Engineer: The target is 1-deoxy-D-xylulose 5-phosphate synthase from Lactobacillales, possibly a single domain: MTQKGSKVAIFGLGNFYALAEEVAKELADKHGITATIVNPKFITGLDEELLDSLAVEHQLVVTLEDGVLEGGYGQMVASYLGDHDLKVQNYGVEKAFHDRYNAQELLAENGISVENIVNNILKNVD

The starting nanobody is: QVQLQESGGGLVQTGGSLRLSCKASGRTFSIYNMAWSRQAPGKQREFVASIRSSDGSTYYSGSVKGRFTVSRDNAKETVYLQMNDLKPEDSAVYYCAAIDETYVGRIRISLSYWGRGTQVTVSS

Predicted complex (target, then binder):
């Protein structure tokens, strides 16, 4: 956990971590929300202590990843948190072949800006 | 918002079969992709199977492919997991999900609801 906040926790996997930081910055600058930011280390799977701790002050978990969502990190987070009082929103990429990518450019090519992600977050928190 | 209740778990011998059910209540069942995951003691949660609402396409983890079958009955608002040729490593709590999915271009955005799980124990 690289930043502790409230209402929403944003997990940025790999190349998507910088995007998680940009989303958190806009939440703080424009909406007065200090989000929790996590750069999960993919060692053995889920950090269950961290995930359990989020229920106290959070309403939403967002995961950002570049893989297909079936069986991915975001779906396992959603499964683990399923009996917690937390919503989980997963962003993934439909399987496609890419020569190279920048996370913001890839999402922007598909119509997803930082502002779009922030708006989706705001719809799911008080 | 949807509430999910799994059932059909229990004790079964190696090589046996069980069918799990997951009943949904709340919003219209037919719009959700449905999925199963599991967690064994001391292990991480893992994806098992899913079935899409749009065309009924199914997906399976490698560890269960060929042995497990996911299906849905929209009229009964229920998703099923038929588990055949069960092995001790299949012992786990099995969780059902309803997944509200949206696409913007090639980006998938989803919000999911999960049940509380049902225990499956496979004895040697």
């Amino acid at each position: 956990m690289t930043q502790k906040g409230s209402k929403v926790a944003i997990f940025g996997l790999g190349n998507f971590y910088a995007l998680a930081e940009e989303v958190a910055k806009e939440l703080a600058d424009k909406h007065g929300i200090t989000a929790t930011i996590v750069n999960p280390k993919f060692i053995t799977g889920l950090d269950e202590e961290l995930l359990d701790s989020l229920a106290v002050e959070h309403q939403l978990v967002v995961t950002l990843e570049d893989g297909v969502l079936e069986g991915g990190y975001g779906q396992m987070v959603a499964s683990y948190l399923g009996d917690h009082d937390l919503k989980v929103q997963n962003y993934g990429v439909e399987k496609a072949f890419h020569d190279r990518y920048n996370a913001q450019e890839l999402l922007a090519e598909n119509g997803i800006s930082v502002e779009n992600i922030v708006n989706n977050i705001l719809k799911n928190v008080d | 918002q949807v509430q999910l209740q799994e059932s059909g778990g229990g004790l079964v011998q190696t090589g046996g079969s069980l069918r799990l059910s997951c009943k949904a209540s709340g919003r219209t069942f037919s719009i959700y992709n449905m999925a199963w995951s599991r967690q064994a003691p001391g292990k991480q949660r893992e994806f098992v199977a899913s079935i899409r609402s749009s065309d009924g396409s199914t997906y399976y983890s490698g560890s269960v492919k060929g042995r497990f079958t996911v299906s849905r009955d929209n009229a009964k608002e229920t998703v099923y997991l038929q588990m055949n040729d069960l092995k001790p490593e299949d012992s786990a709590v099995y969780y059902c999900a309803a997944i509200d999915e949206t696409y913007v271009g090639r980006i998938r955005i989803s919000l999911s609801y999960w049940g509380r799980g049902t225990q499956v124990t496979v004895s040697s």

Analyst: All structures and binding outcomes here are computed predictions, not measurements.

Engineer: With each chain numbered sequentially, what does G105P in the nanobody's CDR3 do?

Analyst: The modelled interface improves, and this candidate becomes the parent. Both glycine and proline only graze target N110, so contacts don't explain the gain. Proline may help by stiffening the loop.

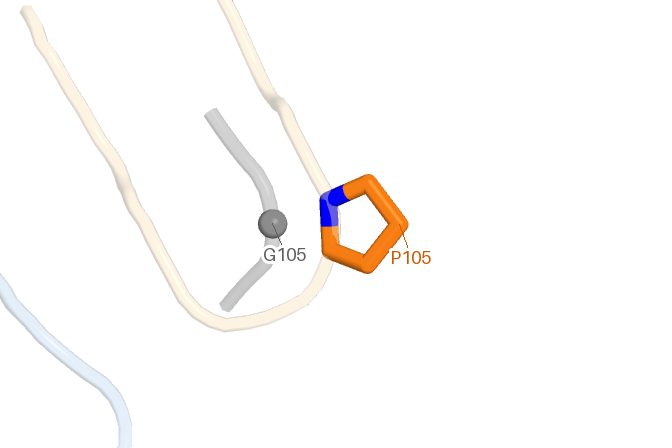
G105P, with the old side chain gray and the new orange; target residues, otherwise blue, are too distant to appear. Only one of the repeated predictions is pictured each time, with dashes for its possible hydrogen bonds; only those that persist from model to model count as bonds in the text.

Engineer: What about R108S/S110T, further along CDR3?

Analyst: It is predicted to diminish binding sharply. In the parent, R108 forms a salt bridge with target E70, and the backbones of R108 and S110 hydrogen-bond to target G92 and N90. The candidate has no reliable pose; the lost charge or threonine's branching could be responsible.

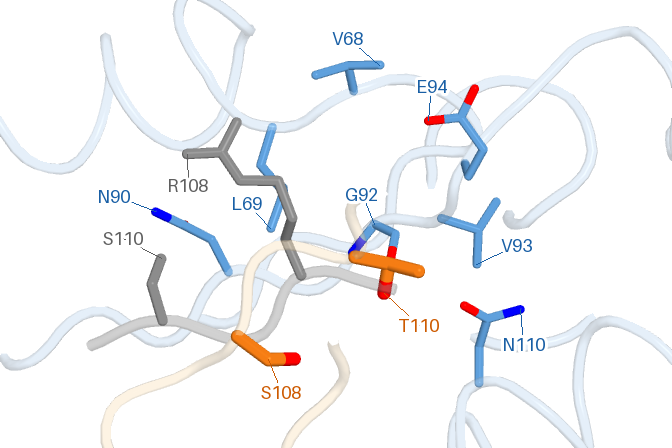
R108S/S110T beside target L69, N90, G92 and E94.

Engineer: And S112A?

Analyst: The modelled interface deteriorates severely, leaving no dependable binding arrangement. Binder S112 only brushes target A78 and V88, so its contacts don't explain this. Its hydroxyl might support the loop's shape.

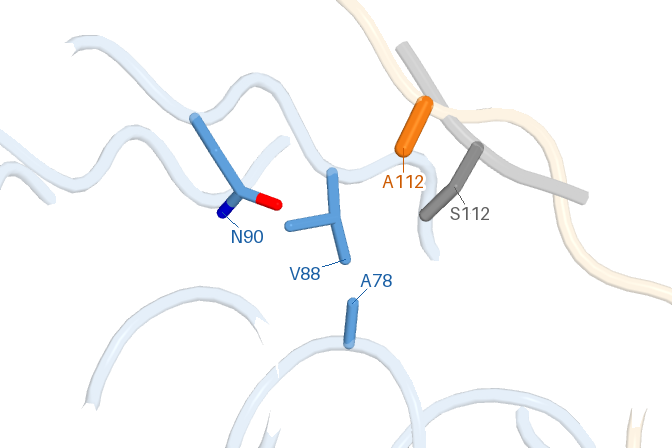
S112A near target A78, V88 and N90.

Engineer: How does S110R/L111R fare?

Analyst: Predicted binding falls steeply, and the nanobody's placement becomes uncertain. In the parent, S110 pairs with the backbone of target N90 while L111 rests on target Q89. Long, charged side chains may fit poorly along this strand.

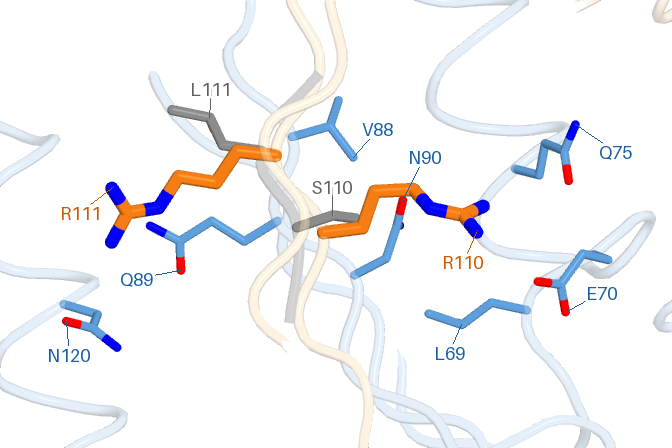
S110R/L111R with target E70, Q75, Q89 and N90.

Engineer: What happens with S50T/V104W, in CDR2 and CDR3?

Analyst: The pair is predicted to boost binding and is carried forward. Where V104 only skims target N110, tryptophan spreads its broad ring over target Y91, I112, N116, I117 and N120. T50 also sits more closely against target E70 than serine does. The tryptophan looks like the larger contribution, but the mutations come together, so credit is uncertain.

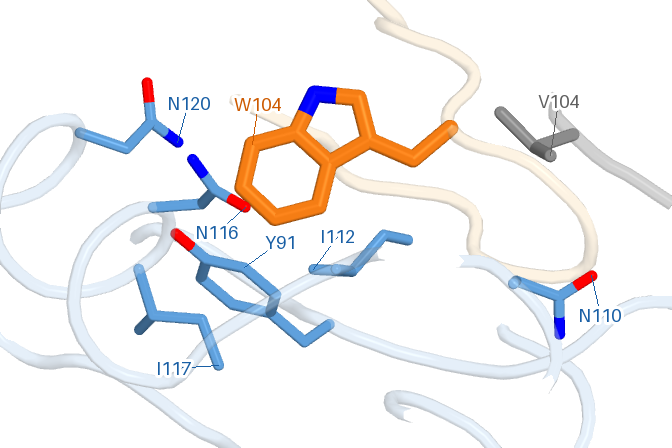
V104W among target Y91, I112, N116, I117 and N120.

Engineer: What does I109Y do to that parent?

Analyst: The modelled interface deteriorates greatly. Tyrosine keeps isoleucine's contact with target Y91 and hydrogen-bonds to target Q89, but binder W104 loses target Y91, N116 and I117. The added ring may displace the tryptophan, costing more than the hydrogen bond returns.

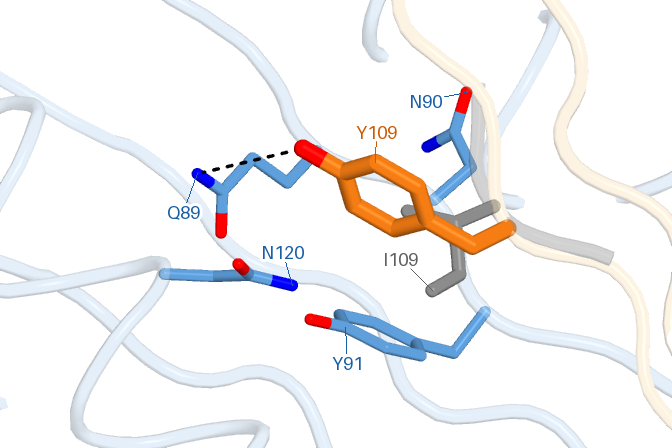
I109Y beside target Q89, N90, Y91 and N120.

Engineer: And R106L?

Analyst: It is predicted to diminish binding substantially. Leucine keeps the backbone bond to target E94 and meets target L106, but gives up arginine's hydrogen bond to target Y101. Binder W104 also loses target I117 and N120, and P105 leaves target N110. Those losses may outweigh the new packing.

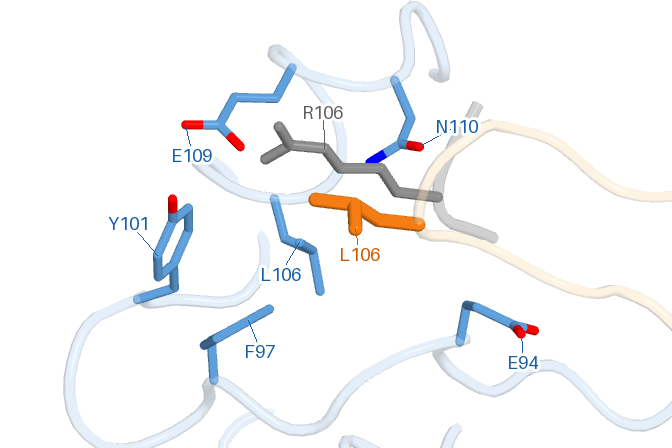
R106L with target E94, Y101, L106 and N110.

Engineer: How about I109M/L111F?

Analyst: The modelled interface deteriorates. Methionine retains the contact with target Y91, and phenylalanine lies against target Q89, whereas leucine only grazes that strand. However, binder W104 again loses target Y91, N116 and I117, suggesting that its seating is sensitive to nearby shapes.

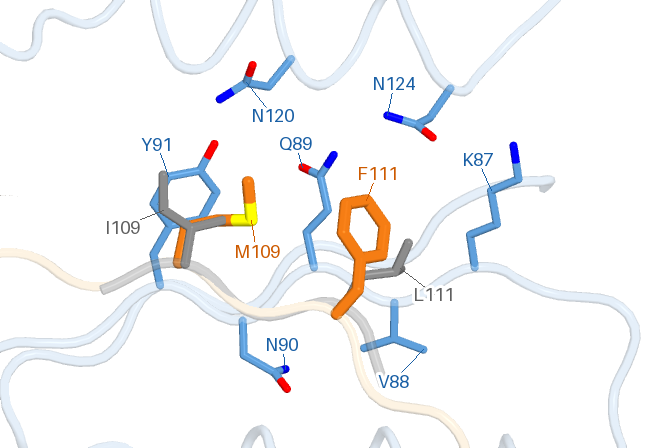
I109M/L111F along target K87, V88, Q89 and Y91.

Engineer: What comes of R106K/R108M?

Analyst: Expected binding drops sharply, with no trustworthy pose. Methionine cannot reproduce binder R108's salt bridge to target E70, and lysine may miss R106's hydrogen bond to target Y101. Either could contribute.

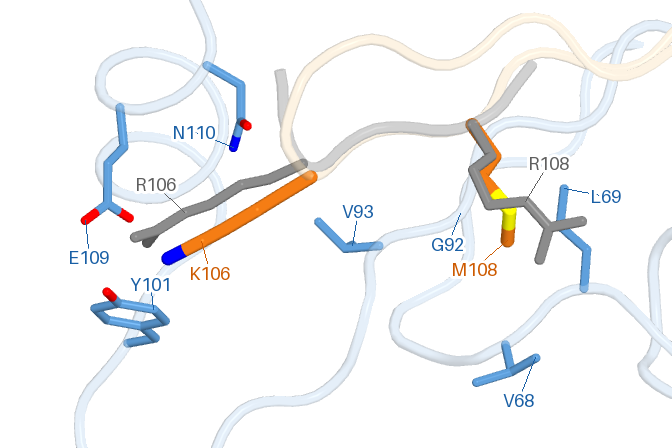
R106K/R108M near target L69, G92, Y101 and N110.

Engineer: And S110M/L111F?

Analyst: This is predicted to diminish binding greatly, and no convincing complex emerges. Binder S110 lies backbone to backbone with target N90, while L111 lightly touches target K87 and V88. Extra bulk here may obstruct the strand pairing.

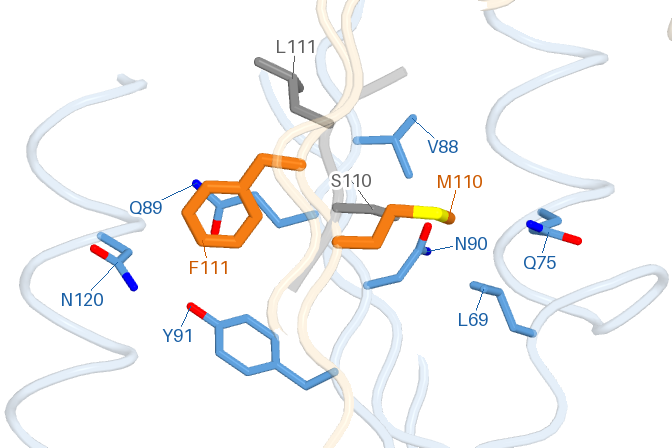
S110M/L111F beside target Q75, V88, Q89 and N90.

Engineer: What about Y59F in CDR2 with R108H?

Analyst: The modelled interface deteriorates badly, and the pose is unresolved. Binder Y59 only brushes target E70, whereas R108 pairs with its charge and lies against target L69 and E94. Histidine, shorter and mostly neutral, probably cannot do that job, though the lost tyrosine hydroxyl may also matter.

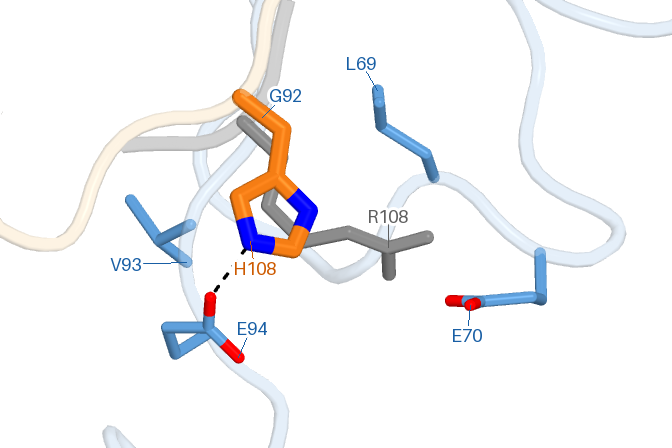
R108H with target L69, E70, G92 and E94.

Engineer: What if W104V/P105G restores the starting residues there?

Analyst: Predicted binding diminishes markedly. Valine keeps only target I112 from tryptophan's patch, and glycine scarcely reaches target N110, where proline rests in this parent. Since T50 remains, the W104 and P105 pair appears valuable in its own right.

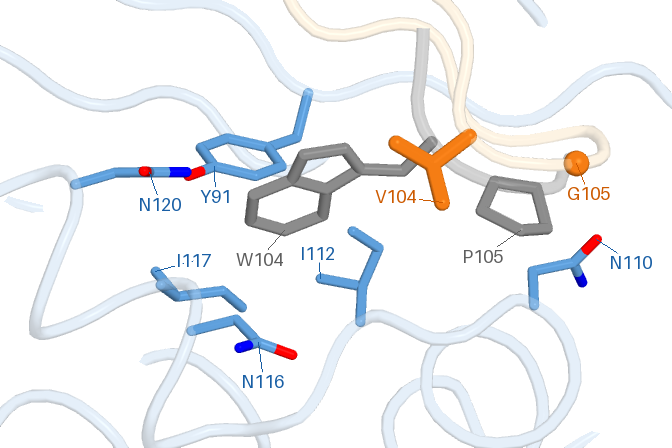
W104V/P105G near target N110, I112, N116, I117 and N120.

Engineer: How does T50Y/I109L compare with the parent?

Analyst: It is predicted to diminish binding. Tyrosine contacts target E70 as threonine does, and leucine touches target Q89 as well as Y91. Yet binder W104 loses target Y91, N116 and I117, as in the candidates carrying Y109 or M109, which suggests a shared cause.

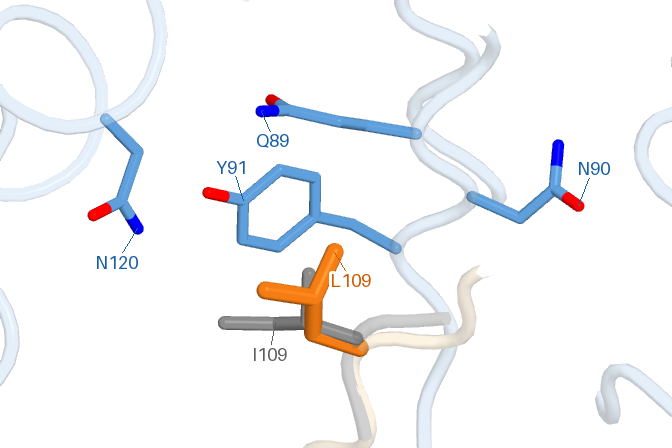
I109L beside target Q89, N90, Y91 and N120.

Engineer: And R106I/I107L?

Analyst: The modelled interface improves, making this the new parent. Binder I106 loses the hydrogen bond to target Y101 but keeps the backbone bond to target E94 and nestles against target L106, L107 and N110. The new leucine trades target L106 for F16 while retaining target L107 and I112. Binder W104 loses target Y91 but holds its helix contacts. A better hydrophobic fit is plausible, although neither mutation is isolated, and R106L suggests that hydrophobicity alone is insufficient.

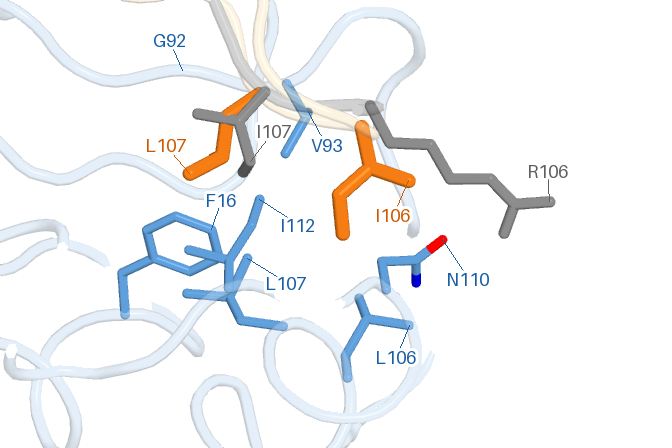
R106I/I107L among target F16, L106, L107, N110 and I112.

Engineer: What does E101I in CDR3 do?

Analyst: The mutation is predicted to diminish binding. It removes a negative charge near target E70, which might seem helpful, but isoleucine finds no lasting contact and binder R108 loses its salt bridge to E70. E101 may help position that arginine.

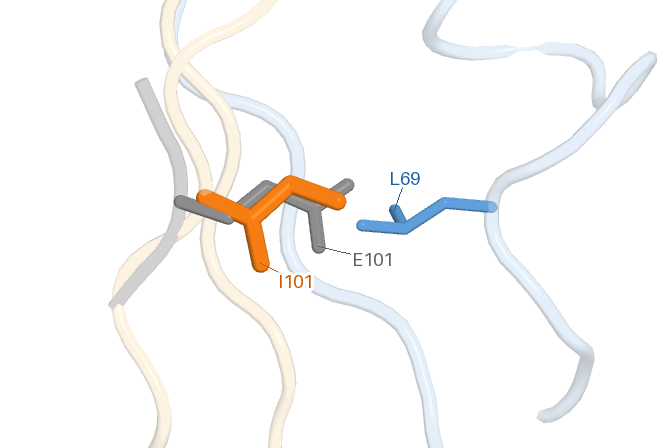
E101I near target L69.

Engineer: And I109P/L111R?

Analyst: The modelled interface deteriorates drastically, with no credible pose. In the parent, I109 lies against target Q89 and Y91, while L111 only skims the surface. Proline may distort the strand pairing, and arginine may be unwelcome near target K87.

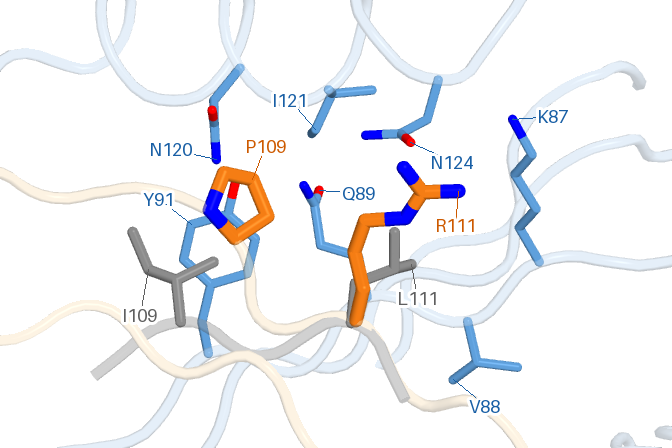
I109P/L111R laid onto the parent's pose, beside target K87, Q89, Y91 and N124.

Engineer: Which design comes out best overall?

Analyst: The one carrying S50T/V104W/G105P/R106I/I107L, whose modelled interface is confident and much improved over the start: QVQLQESGGGLVQTGGSLRLSCKASGRTFSIYNMAWSRQAPGKQREFVATIRSSDGSTYYSGSVKGRFTVSRDNAKETVYLQMNDLKPEDSAVYYCAAIDETYWPILRISLSYWGRGTQVTVSS

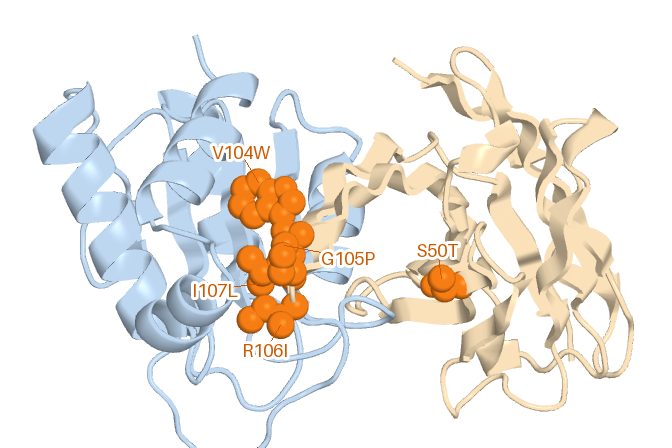
The final complex, with the target pale blue, the binder pale orange and side chains that differ from the start as orange spheres.

Engineer: So what does this target want from a binder?

Analyst: The predictions favor a CDR3 whose backbone at 106, 108 and 110 pairs with target E94, G92 and N90. Around that, they favor a broad aromatic at 104 against target I112 and the N116 to N120 helix, proline at 105, and isoleucine and leucine together at 106 and 107 against the hydrophobic patch around target L107. Binder R108 and R52 supply positive charge for target E70 and E94, with E101 best retained. The framework contributes too: S37 and R45 hydrogen-bond to target S79, Q39 bonds to target E48, and F47 and W114 add aromatic packing.

The predictions argue for keeping binder I109, S110, L111 and S112, although mutations at 110 and 111, like those at 108, appear only in pairs. They disfavor removing the charge at 108, adding bulk along the paired strand, and gaining a local contact at the cost of W104's hold on the target helix.